A nanobody against a DUF721 domain-containing protein

The target is a DUF721 domain-containing protein from the Parcubacteria group: MLRHLGEDIKNKSYAHRASELVYSDTKLLLKVRGFLKKRRHPASDSVKSALRSGNTATIHLTSRAAASELNILRSGILKALEGMGVTTLRFTA

The starting nanobody, numbered sequentially rather than by an antibody scheme, is: QVQLVETGGGLVQPGGSLRLSCTASGFTISNSEVTWYRQAPGKQRELVAVIEPDNDDTNYTDSVRGRFTISRDNTKNMVYLQMNSLKPEDTAVYYCNVAGADSWGQGTQVTVSS

The predicted pose of the binder on its target:
């Protein structure tokens, strides 16, 4: 293992250090997309990214209409994210 | 296979009311998250209302809040959408949905026209 173990540790250190740091969370993104696909929700293709800061997840959509619809489904989405430490969901376009 | 059946649509004057019904063959929807969607001509299918399984909490898109009521009758395995104060912009085909359904039902047409 000659490559940059330090870079990997730095990235995880950011994740561990502070709820104030914002980072992309691919696992969370895939779970939100999965939730929508299982329901055949039209916005499943509109989820661009999922950013994580502490217990807050911010889901970016391609349109305000998609963001508004996901907000209506907030309770179900939070249940689907159970065990991931997310207590606050935000939906933005 | 889960097949969804929507009924209760029709032609109604602005300000009128309709009650839509949703049932599923081969599936018990009484303990499921159930959603209503609608699709107007030339538009994408959009979310209208949701009822949650555990506590029957409801939520609505802003354009129907206060006018539409989603409800559940577990003894009949039915979910309803009561639509009051109907407006021309509510004209659409209405679909119910549960997670894991294989396809959309045929939907039920609601037409609000003066």
């Amino acid at each position: 293992m000659l490559r940059h173990l330090g870079e990997d540790i730095k990235n995880k250190s950011y994740a561990h250090r502070a709820s104030e740091l914002v980072y992309s969370d691919t696992k969370l993104l895939l779970k939100v997309r999965g939730f929508l696909k299982k329901r055949r929700h039209p916005a499943s293709d509109s989820v661009k990214s999922a950013l994580r800061s502490g217990n807050t997840a911010t889901i970016h959509l391609t349109s305000r209409a998609a963001a508004s619809e996901l907000n209506i489904l907030r309770s179900g989405i939070l249940k689907a994210l159970e065990g991931m430490g997310v207590t606050t969901l935000r939906f933005t376009a | 296979q889960v097949q969804l059946v929507e009924t209760g649509g029709g032609l109604v004057q602005p300000g009128g009311s309709l009650r839509l019904s949703c049932t599923a063959s081969g599936f018990t929807i009484s303990n499921s998250e159930v959603t209503w969607y609608r699709q107007a001509p030339g538009k994408q299918r959009e979310l209208v209302a949701v009822i949650e399984p555990d506590n029957d909490d409801t939520n609505y898109t802003d354009s129907v809040r206060g006018r539409f009521t989603i409800s559940r009758d577990n003894t009949k395995n039915m979910v309803y959408l009561q639509m009051n104060s109907l407006k021309p912009e509510d004209t659409a085909v209405y679909y119910c949905n549960v997670a894991g359904a294989d396809s959309w039902g045929q939907g039920t047409q609601v037409t609000v026209s003066s």

Every structure and outcome here is a computed prediction, unverified by measurement.

With the mutations Glu33 to Ser and Ser103 to Asp, does the nanobody bind better or worse than the starting design, our first incumbent? Worse, by prediction. In the incumbent, Glu33 in CDR1 forms a salt bridge with the target's Arg39, and Ser103 in CDR3 has a backbone hydrogen bond to the target's Arg40. The mutant cannot be placed with confidence. Serine is short and uncharged, so losing the salt bridge is a plausible cause, though either mutation could contribute.

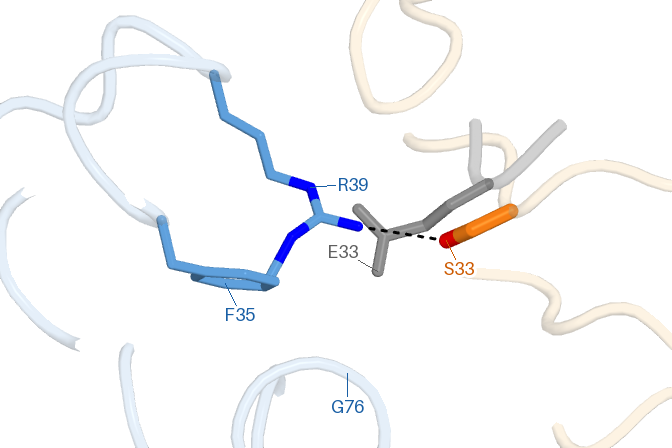
Glu33 to Ser near the target's Phe35, Arg39 and Gly76, with the old side chain gray, the new one orange and target residues blue. The close-ups each come from a single predicted structure, whose polar contacts are dashed; the text goes by what most predictions agree on, which may be fewer bonds.

Which word fits a mutant with Asn59 to Asp, Asn97 to Phe, Val98 to Pro and Ser103 to Gly: stronger or weaker? Much weaker, in the prediction. Asn59 in CDR2 lies against the target's Ile72 and hydrogen bonds to its backbone. Asn97 in CDR3 bonds to the target's Arg39 backbone and to Arg40, which Val98 only grazes. No reliable pose emerges. Neither aspartate nor phenylalanine has asparagine's hydrogen-donating amide, and proline and glycine may also reshape CDR3.

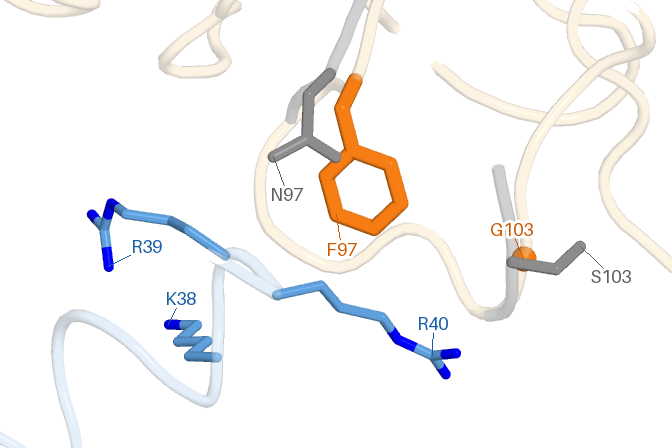
Asn97 to Phe and Ser103 to Gly, with the target's Lys38, Arg39 and Arg40.

What is your best estimate: do Thr35 to Tyr and Val50 to Glu strengthen, weaken or preserve binding? They weaken it greatly, by this estimate. Val50 in CDR2 rests on the target's Leu73, which Thr35 in CDR1 just reaches. The mutant's placement is uncertain, but a charge against leucine is usually costly, and tyrosine may be too large for the space.

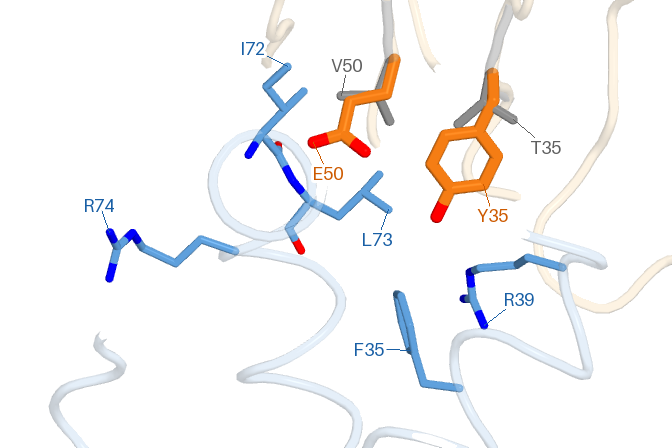
Val50 to Glu and Thr35 to Tyr laid onto the incumbent's pose, with the target's Phe35, Arg39, Ile72, Leu73 and Arg74.

Do Pro53 to Leu and Asn97 to Met damage the interface? Yes, predicted binding suffers. Met97 lies against the target's Arg39 and Arg40 without asparagine's hydrogen bonds. In CDR2, Leu53 gives up proline's faint contact with the target's Lys79, and the nanobody's Asp54 loses its salt bridge to that lysine. The nanobody's Asp102 gains a backbone hydrogen bond to the target's Arg40, apparently too little compensation. Packing may be a poor substitute for polar bonds at position 97.

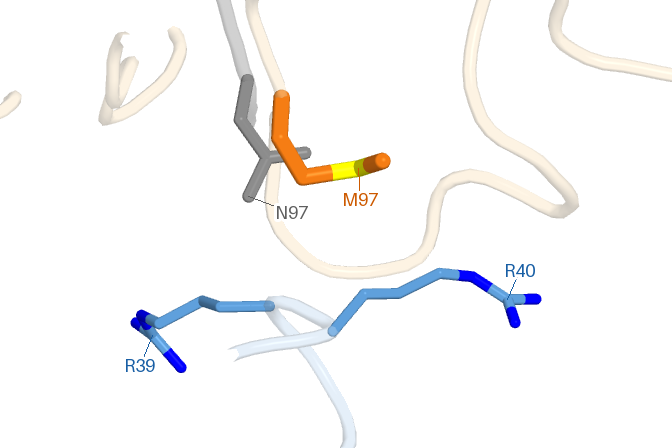
Asn97 to Met, with the target's Arg39 and Arg40.

Can you tell me whether Asn97 to Pro with Ser103 to Ala binds better or worse than the incumbent? Far worse, as modelled. Both original residues hydrogen bond to the target's Arg40, and the mutant has no dependable pose. Alanine could in principle keep a backbone bond. Proline cannot reproduce asparagine's side-chain bonds and constrains the base of CDR3, making it the likelier culprit.

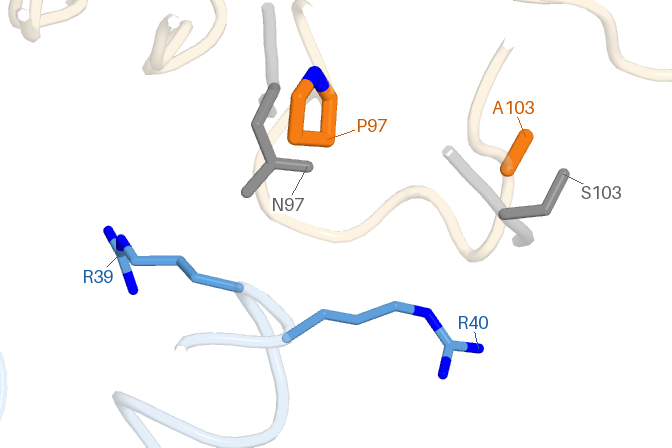
Asn97 to Pro and Ser103 to Ala, with the target's Arg39 and Arg40.

Is binding stronger or weaker with Val50 to Asn and Glu52 to Arg? Much weaker, we predict. Glu52 in CDR2 brushes the target's Ser75 and Gly76, while Val50 covers its Leu73. How the mutant would sit is unresolved. Asparagine makes a hydrophobic contact polar, and arginine brings positive charge toward the target's Lys79, so both are suspect.

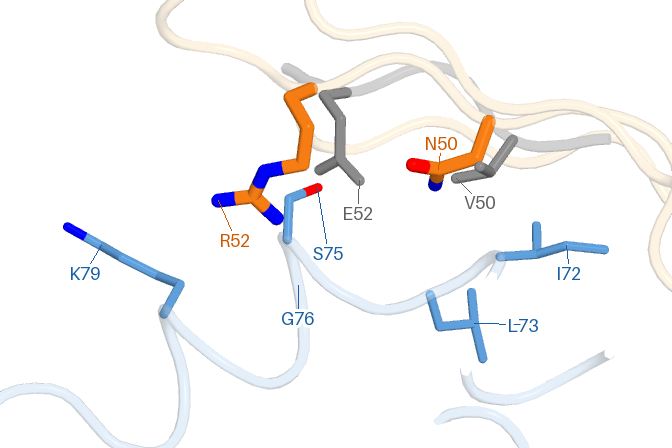
Glu52 to Arg and Val50 to Asn, with the target's Ile72, Leu73, Ser75, Gly76 and Lys79.

Would you expect Glu33 to His, Val50 to Thr, Glu52 to Lys and Ser103 to Leu to strengthen, weaken or preserve binding? They weaken it sharply, by this estimate, and leave no trustworthy pose. Histidine removes the negative partner of the target's Arg39, and lysine adds positive charge facing an already basic surface. Threonine keeps valine's shape but offers the target's Leu73 a hydroxyl. Leucine's share of the loss is unknown.

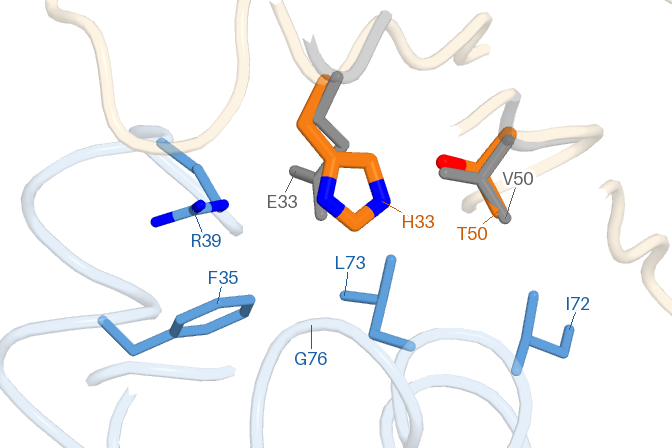
Glu33 to His and Val50 to Thr laid onto the incumbent's pose, with the target's Phe35, Arg39, Ile72, Leu73 and Gly76.

Is the interface harmed by Asn59 to Ile and Ala101 to Tyr? Yes, binding is expected to suffer, and the mutant's position is unclear. Isoleucine might seem a natural partner for the target's Ile72, but its side chain cannot bond to that residue's backbone as Asn59 does. Ala101 in CDR3 holds the target's Arg40 through a backbone hydrogen bond, which a bulky ring might disturb.

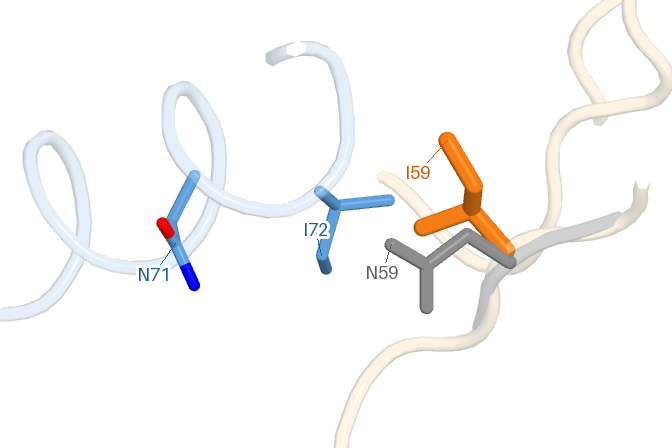
Asn59 to Ile laid onto the incumbent's pose, with the target's Asn71 and Ile72.

Does a mutant carrying Glu33 to Pro, Glu52 to Asn, Asn59 to Asp and Ala101 to Val hold the target better or worse than the incumbent does? Far worse, according to the prediction. With no credible pose, we can only reason from the incumbent. Proline cannot form the salt bridge to the target's Arg39, and aspartate normally cannot donate a hydrogen bond to its Ile72 backbone. Those losses could mask whatever positions 52 and 101 contribute.

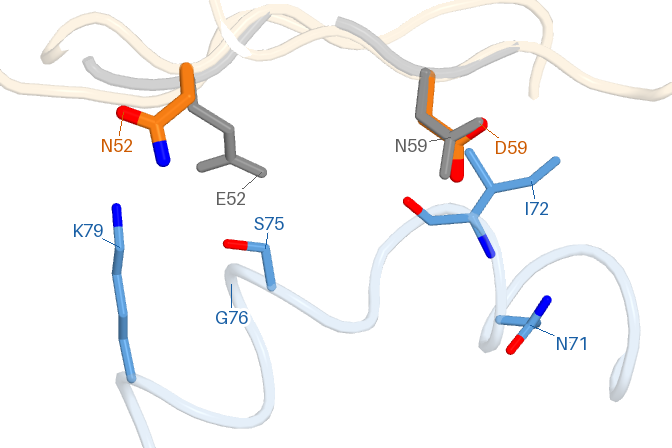
Asn59 to Asp and Glu52 to Asn laid onto the incumbent's pose, with the target's Asn71, Ile72, Ser75, Gly76 and Lys79.

Which would you pick for Thr35 to Phe, Asn59 to Leu, Asn97 to Glu and Gly100 to Trp: stronger or weaker? Computed binding is much weaker, with no settled arrangement. Both hydrogen-bonding asparagines are gone. Large rings also arrive at position 35, beside the target's Leu73, and at position 100 in CDR3, where glycine bonds backbone to backbone with the target's Lys38. Lost bonds and crowding are both possible causes.

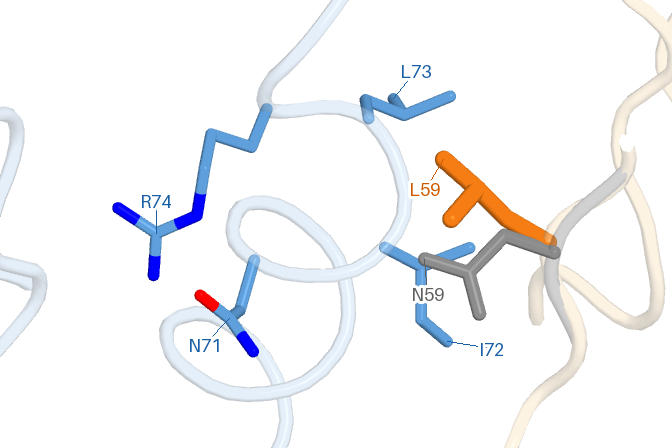
Asn59 to Leu laid onto the incumbent's pose, with the target's Asn71, Ile72, Leu73 and Arg74.

Could you estimate whether Ile29 to Phe and Asp54 to Ser strengthen, weaken or preserve binding? They strengthen it, by this estimate, and the mutant becomes the incumbent. Position 29 in CDR1 makes no lasting target contact before or after, and Ser54 gives up the salt bridge to the target's Lys79. The contacts do not explain the gain, but they suggest that this salt bridge is dispensable.

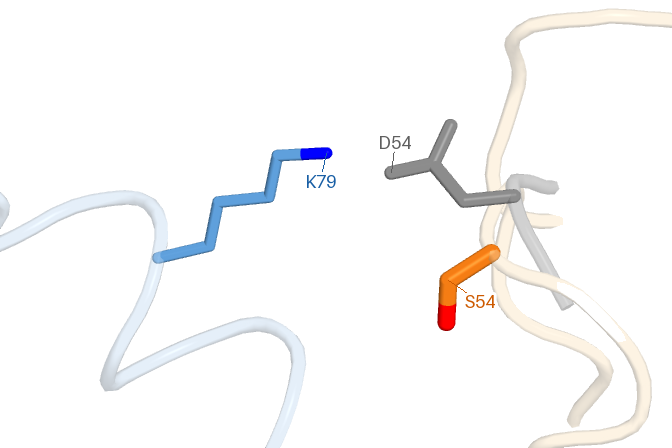
Asp54 to Ser, with the target's Lys79.

Do Thr35 to Leu and Asn59 to Val damage the new incumbent's interface? Yes, predicted binding suffers badly, and no convincing pose is found. Valine, like isoleucine and leucine before it, cannot supply Asn59's hydrogen bond to the target's Ile72. Leucine also enlarges position 35 beside the target's Leu73. Adding hydrophobic side chains near a hydrophobic patch does not seem sufficient.

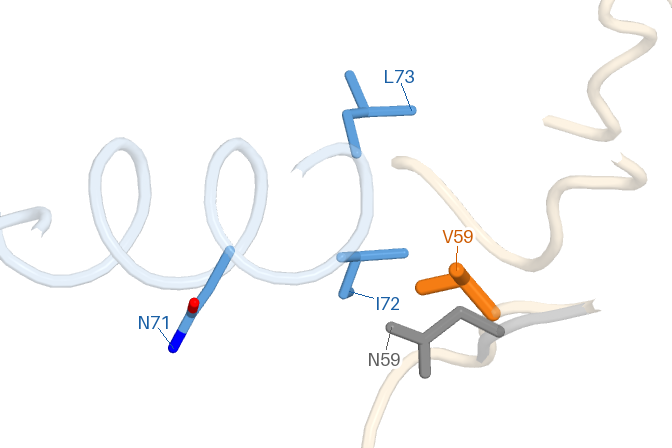
Asn59 to Val laid onto the incumbent's pose, with the target's Asn71, Ile72 and Leu73.

With Glu52 to Gln and Ala101 to Val, does the nanobody bind better or worse than the incumbent? Better, as modelled, and both mutations are kept. Gln52 lies against the target's Ser75, as the incumbent's glutamate does, and Val101 retains the backbone bond to the target's Arg40. The new contact is a hydrogen bond from the nanobody's Asp57 in CDR2 to the target's Ser75. Removing a nearby negative charge may help Asp57 settle there, though neither mutation is tested alone.

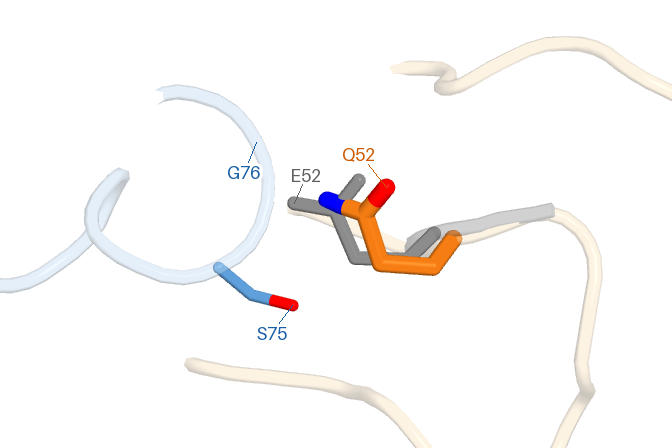
Glu52 to Gln, with the target's Ser75 and Gly76.

Stronger or weaker: what do Glu33 to Pro and Val101 to Thr give? Much weaker predicted binding, without a well-defined pose. Threonine resembles valine in shape and could still make a backbone bond to the target's Arg40. Proline removes the charge that pairs with the target's Arg39 and may distort the chain, so suspicion falls mainly on position 33.

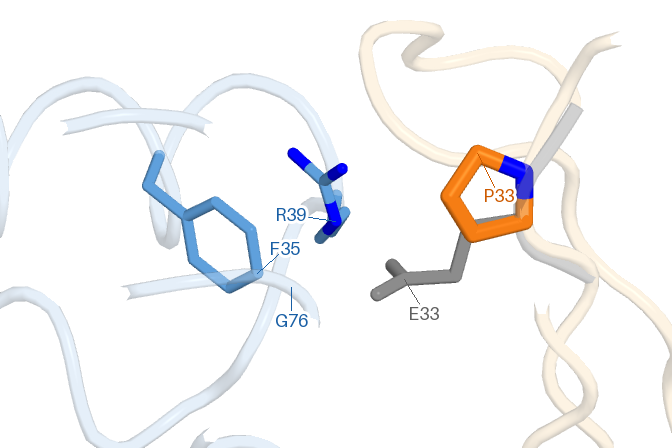
Glu33 to Pro laid onto the incumbent's pose, with the target's Phe35, Arg39 and Gly76.

What would you estimate for Glu33 to Gln and Ser103 to Tyr: is binding strengthened, weakened or preserved? Greatly weakened, by this estimate, and the pose is in doubt. Glutamine has glutamate's length without its charge, which suggests that the target's Arg39 needs a true salt bridge. Tyrosine could equally be crowding the target's Arg40, where Ser103 makes its backbone bond.

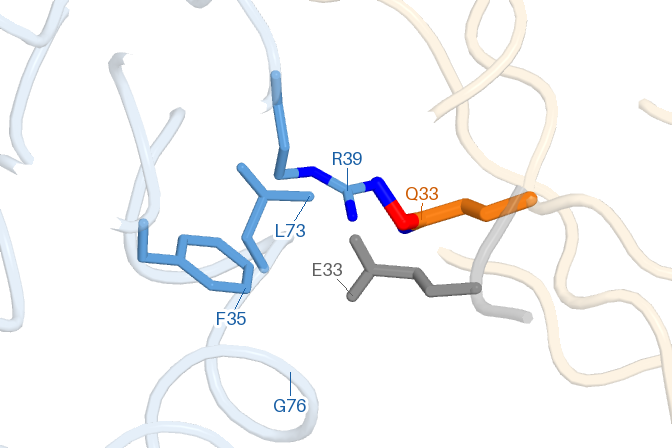
Glu33 to Gln, with the target's Phe35, Arg39, Leu73 and Gly76.

Would Pro53 to Ser, Asp57 to Met, Val98 to Ser and Val101 to Phe damage the interface? Yes, severely, in the prediction. Ser53 gains a hydrogen bond to the target's Lys79, and Phe101 keeps the backbone bond to its Arg40. However, Met57 loses the bond to the target's Ser75, Ser98 loses light contacts with its Lys38 and Arg40, and the nanobody's Gly100 lets go of the Lys38 backbone. One new bond apparently cannot offset loosening in two loops.

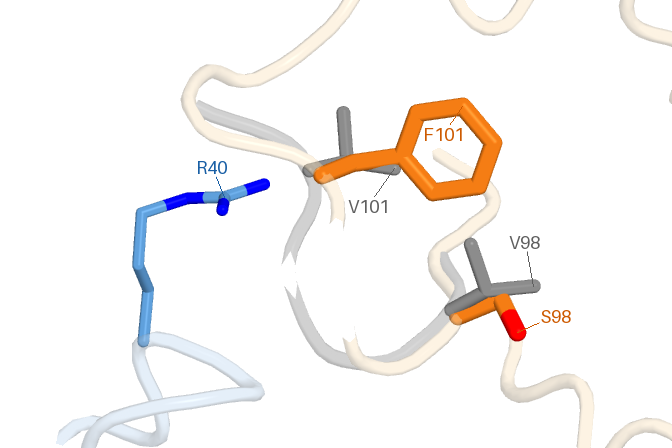
Val101 to Phe and Val98 to Ser, with the target's Arg40.

Can you say whether Glu33 to Phe with Asn97 to Asp binds better or worse than the incumbent? Far worse, we predict, and the mutant cannot be reliably positioned. An aspartate near two target arginines sounds attractive, but it lacks the amide that probably donates Asn97's bond to the Arg39 backbone. Phenylalanine meanwhile removes the salt bridge to that same target residue.

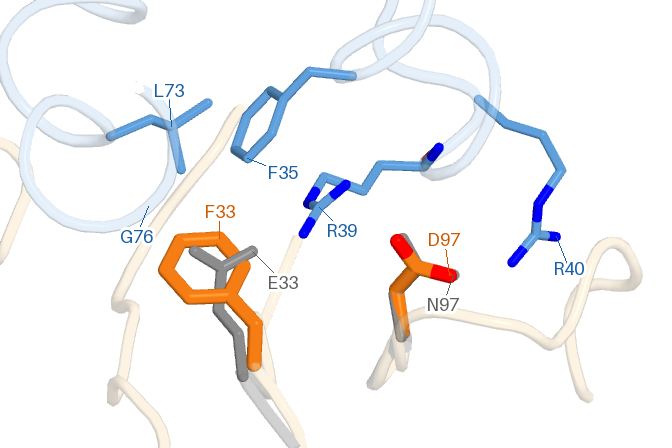
Glu33 to Phe and Asn97 to Asp laid onto the incumbent's pose, with the target's Phe35, Arg39, Arg40, Leu73 and Gly76.

Is a mutant with Asn55 to Gly, Asp56 to Ser, Gly100 to Lys and Asp102 to Gly a stronger or weaker binder? Stronger, by prediction, and it becomes the incumbent. Positions 55 and 56 in CDR2 have no consistent target contact either way. Lys100 loses glycine's backbone bond to the target's Lys38, and Gly102 skims its Arg40 as aspartate does. The contacts do not account for the improvement, although the new glycines might ease the loop turns.

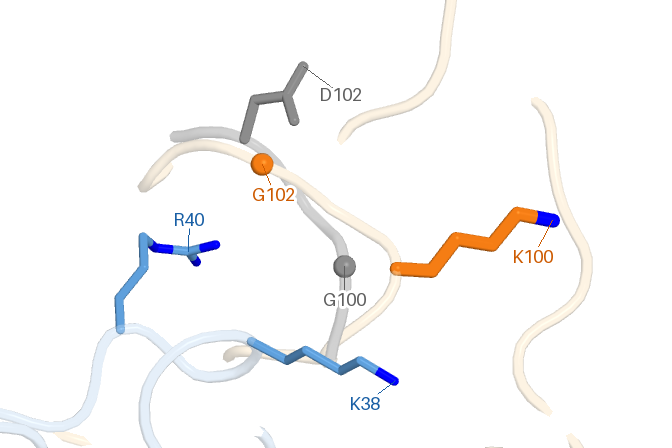
Gly100 to Lys and Asp102 to Gly, with the target's Lys38 and Arg40.

By your estimate, do Glu33 to His and Ala99 to Thr strengthen, weaken or preserve binding? Computed binding weakens greatly, and no firm pose remains. Both original residues meet the target's Arg39, Glu33 through its charge and Ala99 in CDR3 through close packing. Histidine cannot supply that charge, and branched threonine may not fit where a methyl group does.

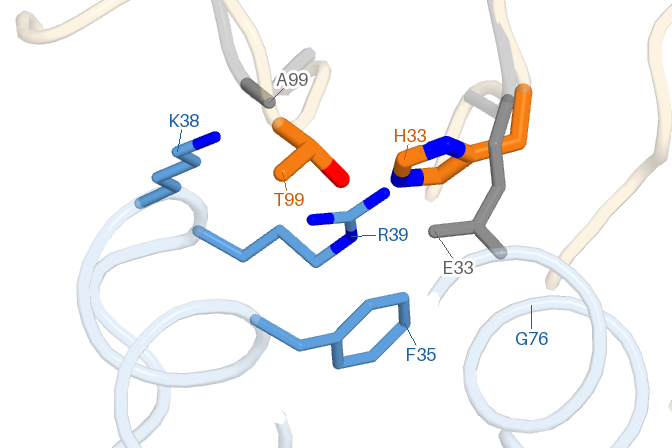
Ala99 to Thr and Glu33 to His laid onto the incumbent's pose, with the target's Phe35, Lys38, Arg39 and Gly76.

The best design overall is therefore the standing incumbent, which has a confidently modelled interface and is predicted to bind far better than the start. It carries Ile29 to Phe, Glu52 to Gln, Asp54 to Ser, Asn55 to Gly, Asp56 to Ser, Gly100 to Lys, Ala101 to Val and Asp102 to Gly.

Its sequence is: QVQLVETGGGLVQPGGSLRLSCTASGFTFSNSEVTWYRQAPGKQRELVAVIQPSGSDTNYTDSVRGRFTISRDNTKNMVYLQMNSLKPEDTAVYYCNVAKVGSWGQGTQVTVSS

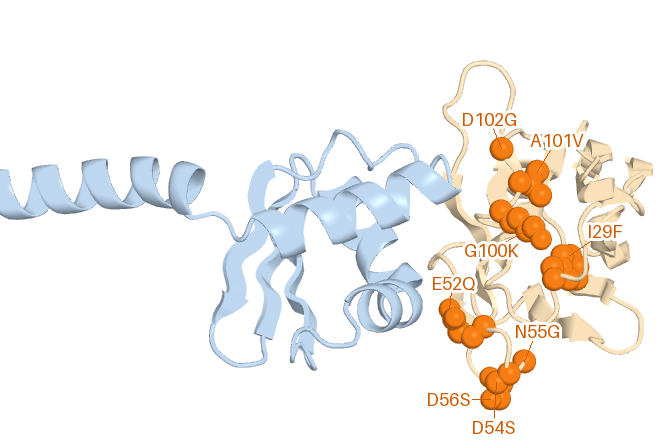
The final complex, with the target pale blue, the nanobody pale orange and side chains that differ from the start as orange spheres.

What, then, does this target want? Around its Arg39, Arg40 and His41, the predictions favor a negative glutamate at nanobody position 33, an asparagine amide at 97 and a small alanine at 99. Val101 and Ser103 add backbone bonds to the target's Arg40, while framework Trp104 rests against it and framework Tyr37 packs and hydrogen bonds with the target's His41.

Along the target's helix from Glu69 to Ser75, the predictions favor the nanobody's hydrophobic Leu47 and Val50 over Ile72 and Leu73, with Leu47 also making a backbone bond to Glu69. They favor Asn59 for its bond to the target's Ile72 backbone, and Gln52 and Asp57 beside its Ser75.

The predictions argue against replacing the nanobody's Glu33, Asn59, Asn97 or Ser103, making position 50 polar, enlarging position 35 or putting a positive charge at 52, though every such change comes in company with others. The room for change appears to lie at the edges, at positions 29, 54 to 56 and 100 to 102, where even the bonds to the target's Lys79 and Lys38 can be given up in designs predicted to bind better.